# An antibody Fv against dTTP/UTP pyrophosphatase, one substitution at a time

The target, a dTTP/UTP pyrophosphatase from Bacteroidota (possibly a single domain of it): MIPKNLENYRIVLASKSPRRQQLLADLGIDFETEIHEVDEVFPEGLPMEEIPQYLARLKAEPFVETLKEKDLVITSDTIVYVDGEVLGKPADYEEAVAMLQKLSGRRHEVVTGVCLTSTTKQVSFASVTDVFFKELSQEEIDYYITHYKPYDKAGAYGIQEWIGYIGIERIEGSYFNVMGLPVQHLYEELSKW

The starting antibody Fv: VH: QVELVQSGAEVKKPGESLKISCKGSGYTFTFNFSGWVRQAPGKGLEWMGIIDPFRLTTRYSPSFQGQVTISADKSISTAYLQWSSLKASDTAMYYCARADIFKINNGFDYWGQGTLVTVSS VL: DIALTQPASVSGSPGQSITISCTGTSSDVRIIDVVSWYQQHPGKAPKLMIYEVSKRPSGVSNRFSGSKSGNTASLTISGLQAEDEADYYCSSYTIKDRKYVFGGGTKLTVL

Co-folded model of the target and the binder:
């Protein structure tokens, strides 16, 4: 159910991610999809929660010149953060293995930044979920990468896939945030737009 | 302590070039836009432009587009304002100021002391 | 194009409250939602007094307050003091046009 204050808005989700599109659709919000590529580089030394917010705001910049009065653009970015390091999408099999080995047997944070942009207002927020992996065997890592090909996912995994079923012992925070969009927090921010 | 220190006053002739500087300290330079504001004698404040010193991207006021160059060197936390050929109408006080990249609604929270530029024959 | 209009001058006596207005002219953008106010004493750099319409930076006296109504933002100074005599500028940032704009300034005289 779209919040009443936004009933006349054109909502744009700036994401190719089928997961984010489905999550937003499941809120009962009609939206358009539009993507403009940006160079996703951020300054060194940003606090963990600021990194994905910076990138979400950067992704909003191409839309600014074409915004109309009742447009609302949703941009987002999700990072996997472990031992002070941001894990991106793995470039190849070897990098995917290395990422899963870094996550194995420990806690990490999944942090999604969301930026909401209209002609008159821009608001960003971050949502943090702690994720706890069991110790993964090399056989489990190889099986997952070979069969699921998680090259489109930060940290080389998706919680909704087999590796989440067998390997994630606990989370503290929103499950949907780990999938790529913190829809509960997003709904609250939309409701107060 | 957040501080913006500008280069000293300049007396120039029409047609000369000039580059003035603004050095930031006490904050992370790349987390902030650096902006330039002009104030002609007896006049109000005019925004000239800003720079993101990490991406080196600039935005100019339409009145100043093509008239000045804004640049930055993040290795020394310094922003610059530059003219290739000064005019007498460039006589003014020039301020630098910073704005938080992440909270653009906060305005310019810290300002340099100003650089007086006098252009006369 | 976006503009902010302020009165040229305003005056008040010590102890009084005064208000300085800042009116936007945009037909497409509500720039009053993100107004900042700056104080400038003669020969000095501007100082941020209010941001985001009504928020005060750390170190700014609670005698200074901001508000809005319709397409007009207001700076109110209560308990007027001689040191408040200065020029006051409103300013805004427009997301659509990616630019900052200043009002023309208001000279406050404390009588």
């Amino acid at each position: 159910m779209i919040p009443k204050n936004l009933e006349n808005y054109r909502i744009v989700l700036a994401s190719k991610s089928p997961r984010r599109q489905q999550l937003l659709a499941d809120l009962g919000i009609d939206f358009e999809t539009e993507i403009h590529e940006v160079d996703e580089v951020f300054p060194e030394g940003l606090p963990m929660e600021e990194i994905p917010q910076y990138l979400a705001r950067l992704k909003a910049e191409p839309f600014v010149e074409t915004l109309k009065e009742k447009d609302l653009v949703i941009t987002s970015d999700t990072i996997v953060y472990v031992d002070g390091e941001v894990l991106g999408k793995p470039a190849d099999y070897e990098e995917a293995v290395a990422m899963l080995q870094k996550l194995s047997g420990r806690r990490h944070e999944v942090v999604t930044g969301v930026c909401l942009t209209s002609t008159t207002k821009q608001v960003s927020f971050a949502s943090v979920t702690d994720v706890f992996f069991k110790e993964l065997s090399q056989e489990e890592i190889d099986y997952y990468i070979t069969h699921y090909k998680p090259y489109d996912k930060a940290g080389a995994y998706g919680i909704q896939e087999w590796i989440g079923y067998i390997g994630i012992e606990r989370i503290e925070g929103s499950y949907f945030n780990v999938m790529g969009l913190p829809v509960q927090h997003l709904y609250e921010e939309l409701s107060k737009w | 302590q957040v501080e913006l220190v500008q280069s000293g006053a300049e007396v120039k002739k029409p047609g000369e070039s000039l580059k003035i500087s603004c050095k930031g300290s006490g904050y992370t330079f790349t987390f902030n836009f650096s902006g330039w504001v002009r104030q002609a004698p007896g006049k109000g404040l005019e925004w000239m432009g800003i720079i993101d010193p990490f991406r080196l991207t600039t935005r100019y006021s339409p009145s100043f587009q093509g008239q000045v160059t804004i640049s930055a060197d993040k290795s020394i936390s310094t922003a610059y304002l530059q003219w290739s050929s000064l005019k007498a109408s460039d006589t003014a006080m020039y301020y630098c100021a910073r704005a938080d990249i992440f909270k653009i609604n906060n305005g310019f929270d810290y300002w340099g002391q100003g650089t007086l530029v006098t252009v006369s024959s | 194009d976006i503009a902010l209009t302020q009165p040229a001058s305003v005056s008040g006596s010590p102890g009084q409250s005064i208000t300085i207005s800042c009116t936007g002219t945009s037909s497409d953008v509500r720039i009053i939602d993100v107004v900042s106010w700056y104080q400038q004493h003669p020969g000095k750099a501007p100082k941020l007094m209010i941001y985001e319409v009504s928020k005060r930076p750390s170190g700014v006296s609670n005698r200074f307050s901001g508000s809005k109504s319709g397409n007009t933002a207001s700076l109110t100074i209560s308990g007027l003091q001689a040191e408040d005599e200065a020029d006051y500028y409103c300013s805004s940032y427009t997301i659509k046009d990616r630019k900052y704009v200043f009002g023309g300034g208001t000279k406050l005289t404390v009588l």

Antibody residues carry the prefix H: for the heavy chain or L: for the light chain, and target residues have no prefix. Numbering is sequential along each chain rather than by an antibody scheme.

The site combined a target loop from Asp39 to Pro47, a helical stretch bearing Tyr54, Leu58, Glu61 and Glu65, and a loop and strand around Thr119 to Gln122. The heavy chain covered the first loop and the neighbouring helical surface, while the light chain reached from Glu61 across to Thr120 and its neighbours.

All structures and outcomes here came from computed predictions, with no affinity measured. Each step was compared with the baseline, meaning the best design up to that point.

## CDR-H1 and CDR-L1

Step 1 was H:Asn32Tyr, which put a large aromatic side chain where asparagine had made no consistent contact with the target. The predicted effect was neutral, and the starting design remained the baseline. The variant could not be placed reliably on the target, so it was unclear whether the tyrosine reached anything.

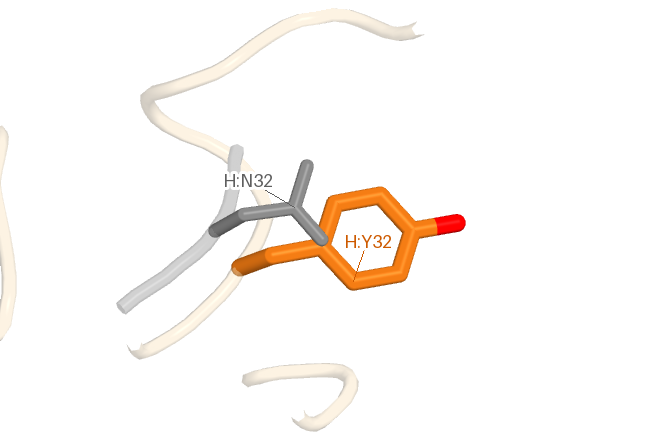
H:Asn32Tyr, with no target residue near enough to draw; close-ups show the old side chain in gray, the new one in orange and any target residues in blue. Dashes in these pictures mark polar contacts in a single prediction; the discussion ignores those that don't recur across predictions.

Step 2, L:Arg30Gly, removed a CDR-L1 side chain that had rested against target Thr120. It scored below the baseline and was dropped. No dependable model of the complex emerged, but glycine may have both given up that contact and made the loop more flexible.

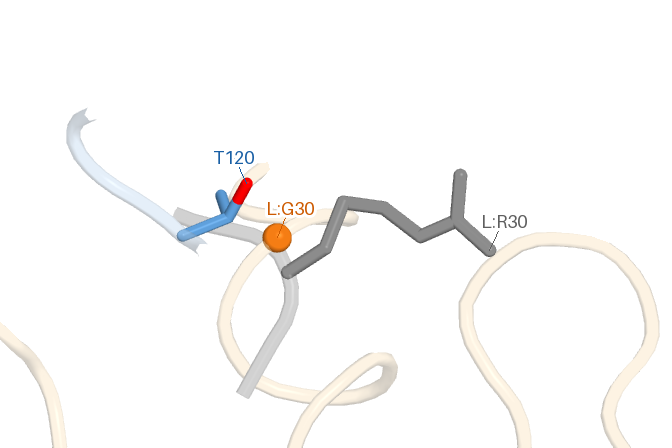
L:Arg30Gly beside target Thr120.

## The heavy chain around target Pro43 and Tyr54

In step 3, H:Phe54Arg replaced a CDR-H2 ring that had lain against target Val41, Phe42 and Pro43. The result was a predicted loss, so phenylalanine stayed. The arginine's position was uncertain, but a flexible, charged side chain was probably a poor partner for this nonpolar stretch.

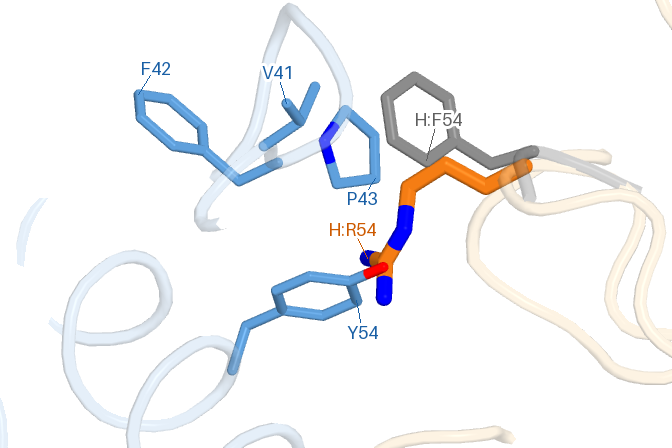
H:Phe54Arg, with the variant laid onto the earlier design's pose, near target Val41, Phe42, Pro43 and Tyr54.

Step 4, H:Phe102Trp, enlarged a CDR-H3 ring that had touched target Leu46 and Tyr54. This variant was inferior by the score and was set aside. Its contacts could not be established; one possibility was that the fused rings of tryptophan needed more room than the site offered.

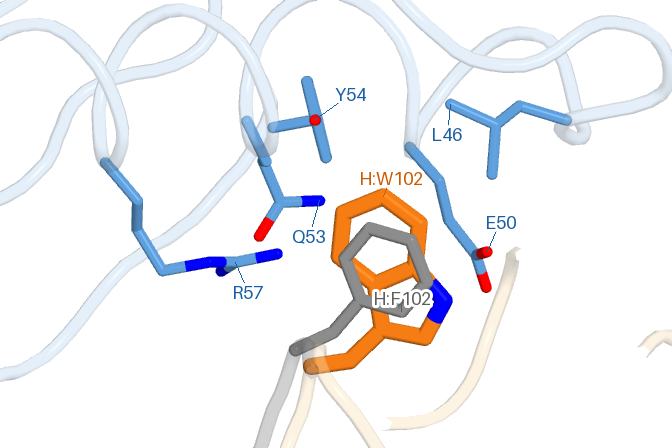
H:Phe102Trp among target Leu46, Glu50, Gln53, Tyr54 and Arg57.

Step 5 made the substitution H:Arg55Phe in CDR-H2. The arginine had formed hydrogen bonds to the backbone of target Asp39 and Val41 and to target Tyr54, while leaning on Leu58. The predicted effect was negative, and the baseline stood. The modelled complex was unreliable, but a phenyl ring cannot donate those hydrogen bonds, which was a likely cost.

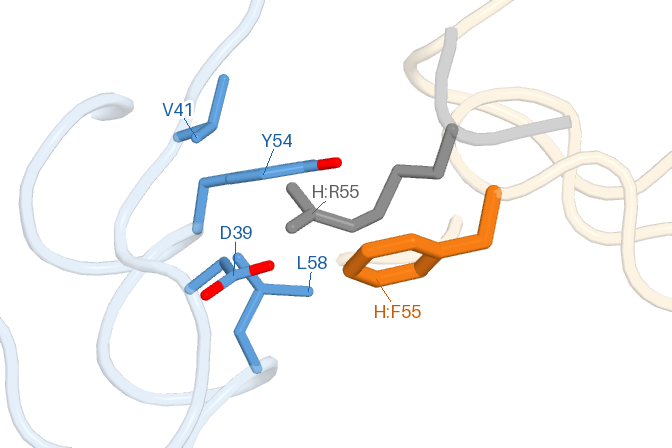
H:Arg55Phe with target Asp39, Val41, Tyr54 and Leu58.

Step 6, H:Phe54Ile, exchanged the ring on target Val41, Phe42 and Pro43 for a branched aliphatic group. It scored below the baseline and was not kept. Although no clear placement emerged, the result suggested that hydrophobicity alone was insufficient here and that shape mattered too.

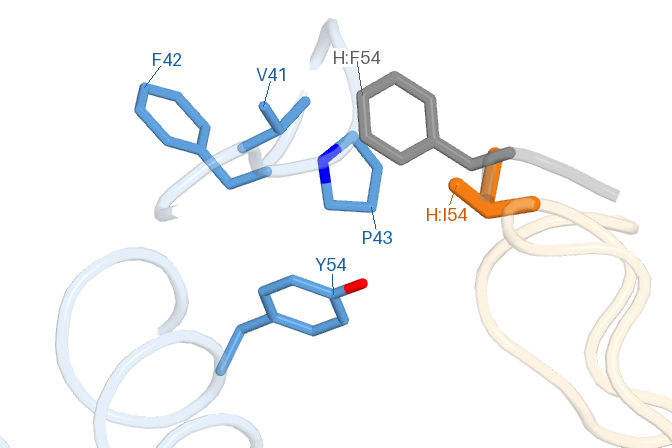
H:Phe54Ile facing target Val41, Phe42, Pro43 and Tyr54.

Step 7, H:Phe54Tyr, added a hydroxyl to the ring lying on that same target loop. A predicted loss followed, leaving the baseline unchanged. The new contacts were unresolved, but the hydroxyl may have been crowded, or shielded from water without a hydrogen-bond partner.

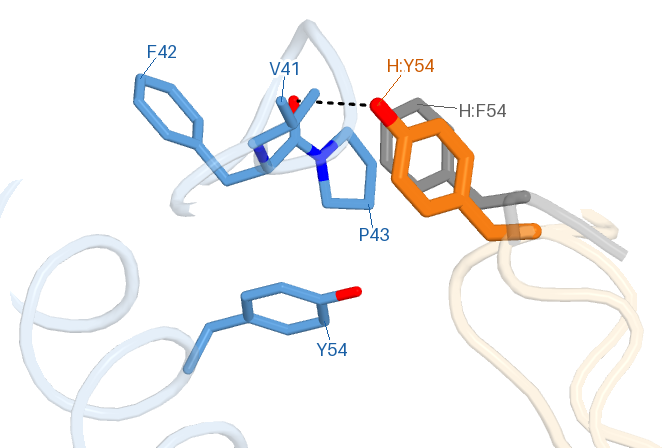
H:Phe54Tyr next to target Val41, Phe42, Pro43 and Tyr54.

In step 8, H:Arg55Ile put a short hydrophobic side chain in place of the arginine that had bonded to target Asp39, Val41 and Tyr54 and touched Leu58. The variant was inferior by the score, so arginine was retained. No trustworthy structure was available, but isoleucine and phenylalanine both lack side-chain hydrogen-bond donors, which pointed to a need for arginine's polar tip and reach.

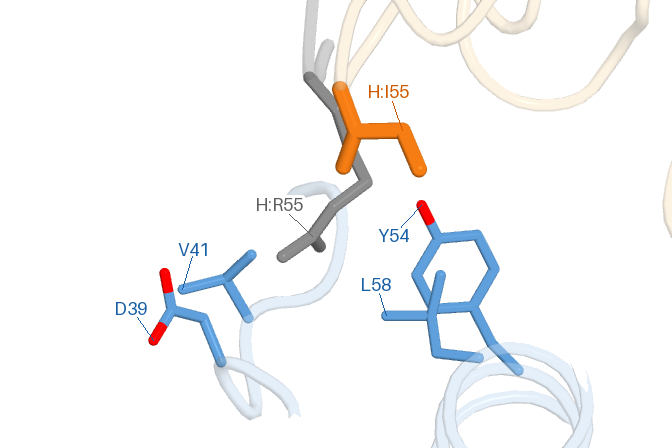
H:Arg55Ile near target Asp39, Val41, Tyr54 and Leu58.

## CDR-L1 beside target Thr120

Step 9, L:Val34Ile, added a carbon to a side chain that had only grazed target Thr120. It scored about level with the baseline, and valine stayed. Isoleucine brushed Thr120 just as lightly, so the extra bulk apparently found little new surface.

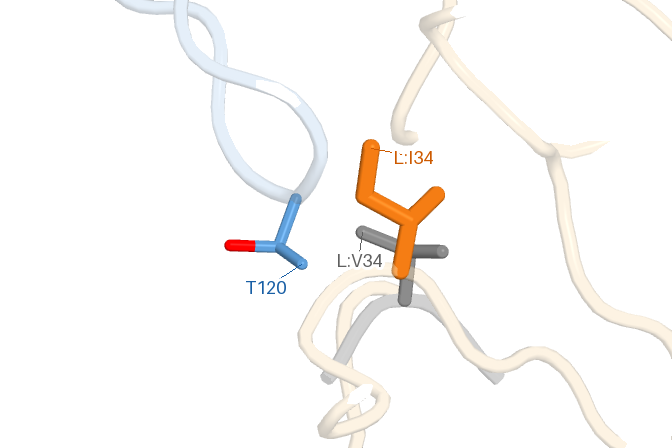
L:Val34Ile alongside target Thr120.

## CDR-H2 on the target's Val41 to Pro43 loop

Step 10 was H:Phe54Met, which swapped the ring contacting target Val41, Phe42 and Pro43 for a flexible, sulfur-containing chain. The predicted effect was negative, and the substitution was discarded. Its geometry remained uncertain. Methionine can adapt to many nonpolar surfaces, but it may have lacked the rigid, flat face that suited this one.

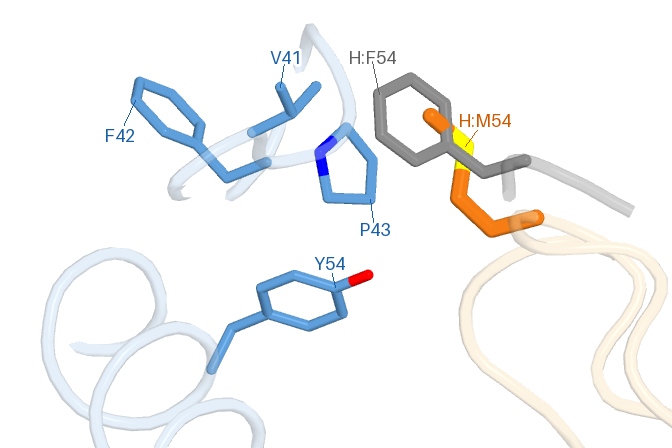
H:Phe54Met with target Val41, Phe42, Pro43 and Tyr54.

Step 11, H:Phe54Val, placed a small branched side chain where the ring had met those same residues. It scored below the baseline, which again stood. Valine could not be located with confidence, but was probably too short to cover the loop. Taken together, the variants at this position suggested a preference for a plain phenyl ring.

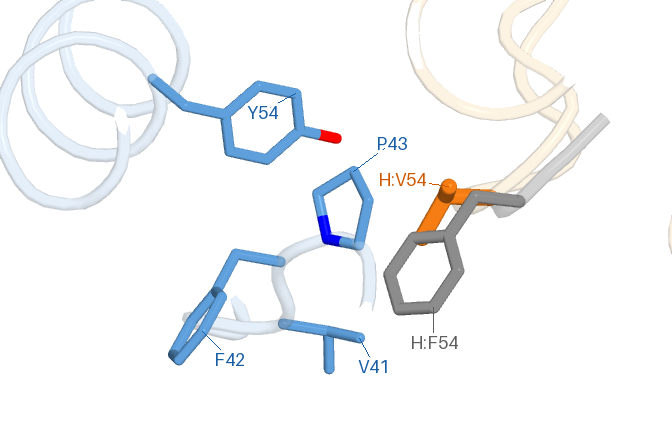
H:Phe54Val opposite target Val41, Phe42, Pro43 and Tyr54.

## CDR-H3 on the target's helix and strand

In step 12, H:Phe102Leu replaced the ring touching target Leu46 and Tyr54 with a smaller aliphatic side chain. This brought a predicted gain, and the variant became the baseline. Leucine kept the contact with target Tyr54, left Leu46, and settled against Glu50, Gln53 and Arg57 along the helix. Neighbouring H:Ile101 also came into contact with Arg57. Long polar side chains have carbon stems that can support nonpolar packing, and the compact leucine may have let the loop sit closer to them.

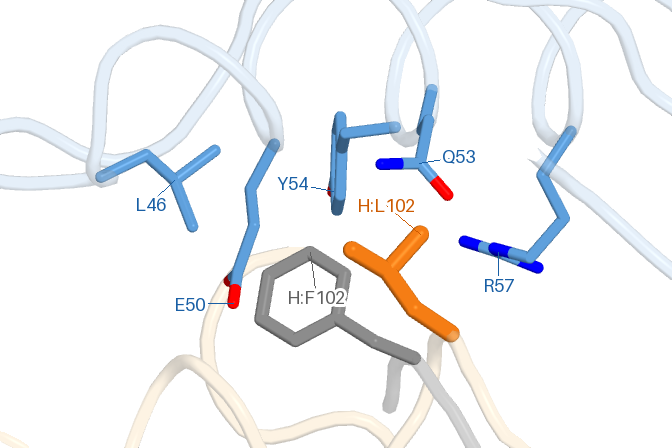
H:Phe102Leu among target Leu46, Glu50, Gln53, Tyr54 and Arg57.

Step 13, H:Leu102Tyr, introduced a phenolic ring where leucine had met target Glu50, Gln53, Tyr54 and Arg57. The predicted loss was large, and leucine was kept. No reliable arrangement was found for the tyrosine. With phenylalanine, tryptophan and tyrosine all behind leucine, aromatic bulk seemed ill suited to this part of the helix.

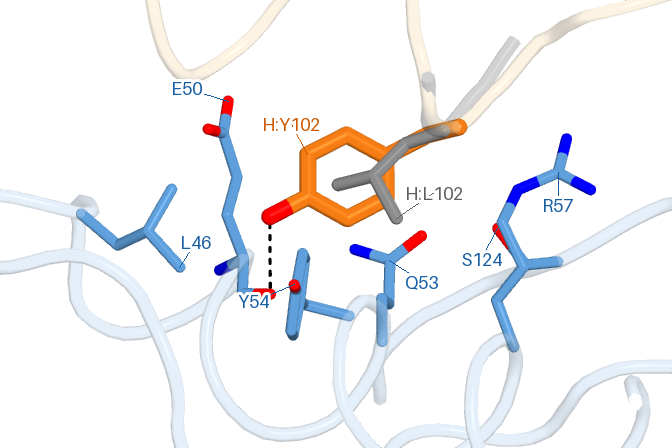
H:Leu102Tyr with target Leu46, Glu50, Gln53, Tyr54, Arg57 and Ser124.

Step 14, H:Asn105Gln, lengthened by one methylene an amide side chain that had hydrogen-bonded to the backbone of target Gln122. The variant scored far above the baseline and replaced it. Glutamine kept that bond and added another to the backbone of target Thr120, plausibly because of its longer reach.

Contacts shifted elsewhere too. H:Phe31 now touched target Glu44, L:Asp33 hydrogen-bonded to Thr120, and L:Lys96 bonded to the backbone of Glu65, while H:Ile101 lost its packing against Arg57. The gain may therefore have reflected a resettling of both chains as well as the local bond.

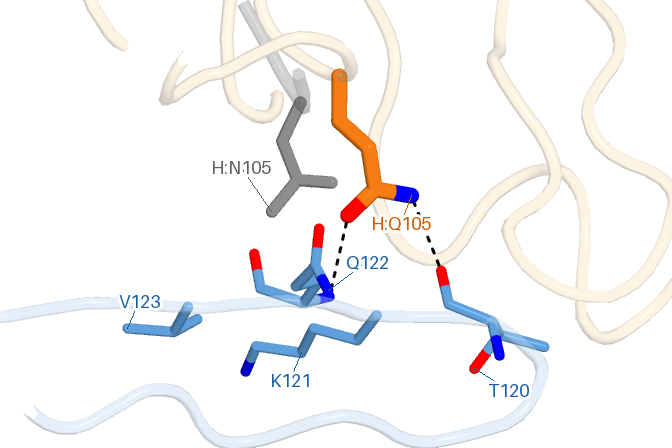
H:Asn105Gln beside target Thr120, Lys121, Gln122 and Val123.

## The whole interface

The best design carried H:Phe102Leu/H:Asn105Gln. It was far superior to the start by the score, and its interface was predicted with confidence.

Its sequence: VH: QVELVQSGAEVKKPGESLKISCKGSGYTFTFNFSGWVRQAPGKGLEWMGIIDPFRLTTRYSPSFQGQVTISADKSISTAYLQWSSLKASDTAMYYCARADILKIQNGFDYWGQGTLVTVSS VL: DIALTQPASVSGSPGQSITISCTGTSSDVRIIDVVSWYQQHPGKAPKLMIYEVSKRPSGVSNRFSGSKSGNTASLTISGLQAEDEADYYCSSYTIKDRKYVFGGGTKLTVL

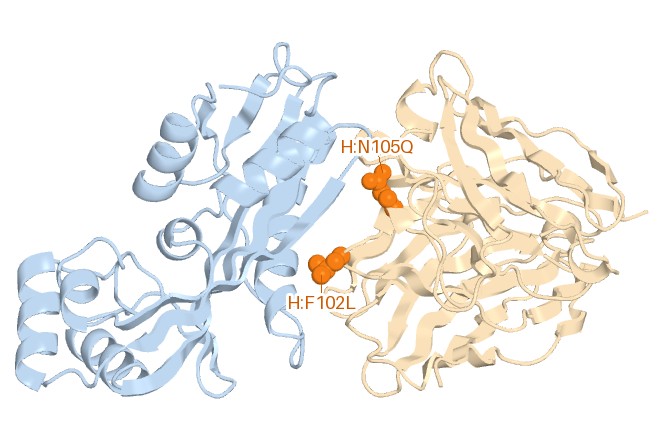
The whole final complex, with the target in pale blue, the binder in pale orange and the side chains that differ from the start as orange spheres.

In this model, basic residues met the target's acidic helical patch: H:Arg59 formed a salt bridge with Glu61, and L:Arg98 with Glu61 and Glu65. H:Phe31 covered target Pro43 to Leu46, H:Ile101 lay against Tyr54, and L:Ile95 and L:Lys96 made backbone-to-backbone hydrogen bonds with Thr119. These positions were never varied, so their importance rested on modelled contacts alone.

Among the tested positions, the predictions favored a plain aromatic ring at H:Phe54 for the target's nonpolar loop, and a long hydrogen-bond donor at H:Arg55 for the backbone at Val41. In CDR-H3 they favored compact, aliphatic H:Leu102 against the helix and the longer amide of H:Gln105 for the backbone of target Thr120 and Gln122. Extra bulk at H:Asn32 or L:Val34 made little difference. The predictions argued against aliphatic, charged or hydroxyl-bearing replacements for H:Phe54, hydrophobic replacements for H:Arg55, aromatic rings in place of H:Leu102, and stripping L:Arg30 down to glycine.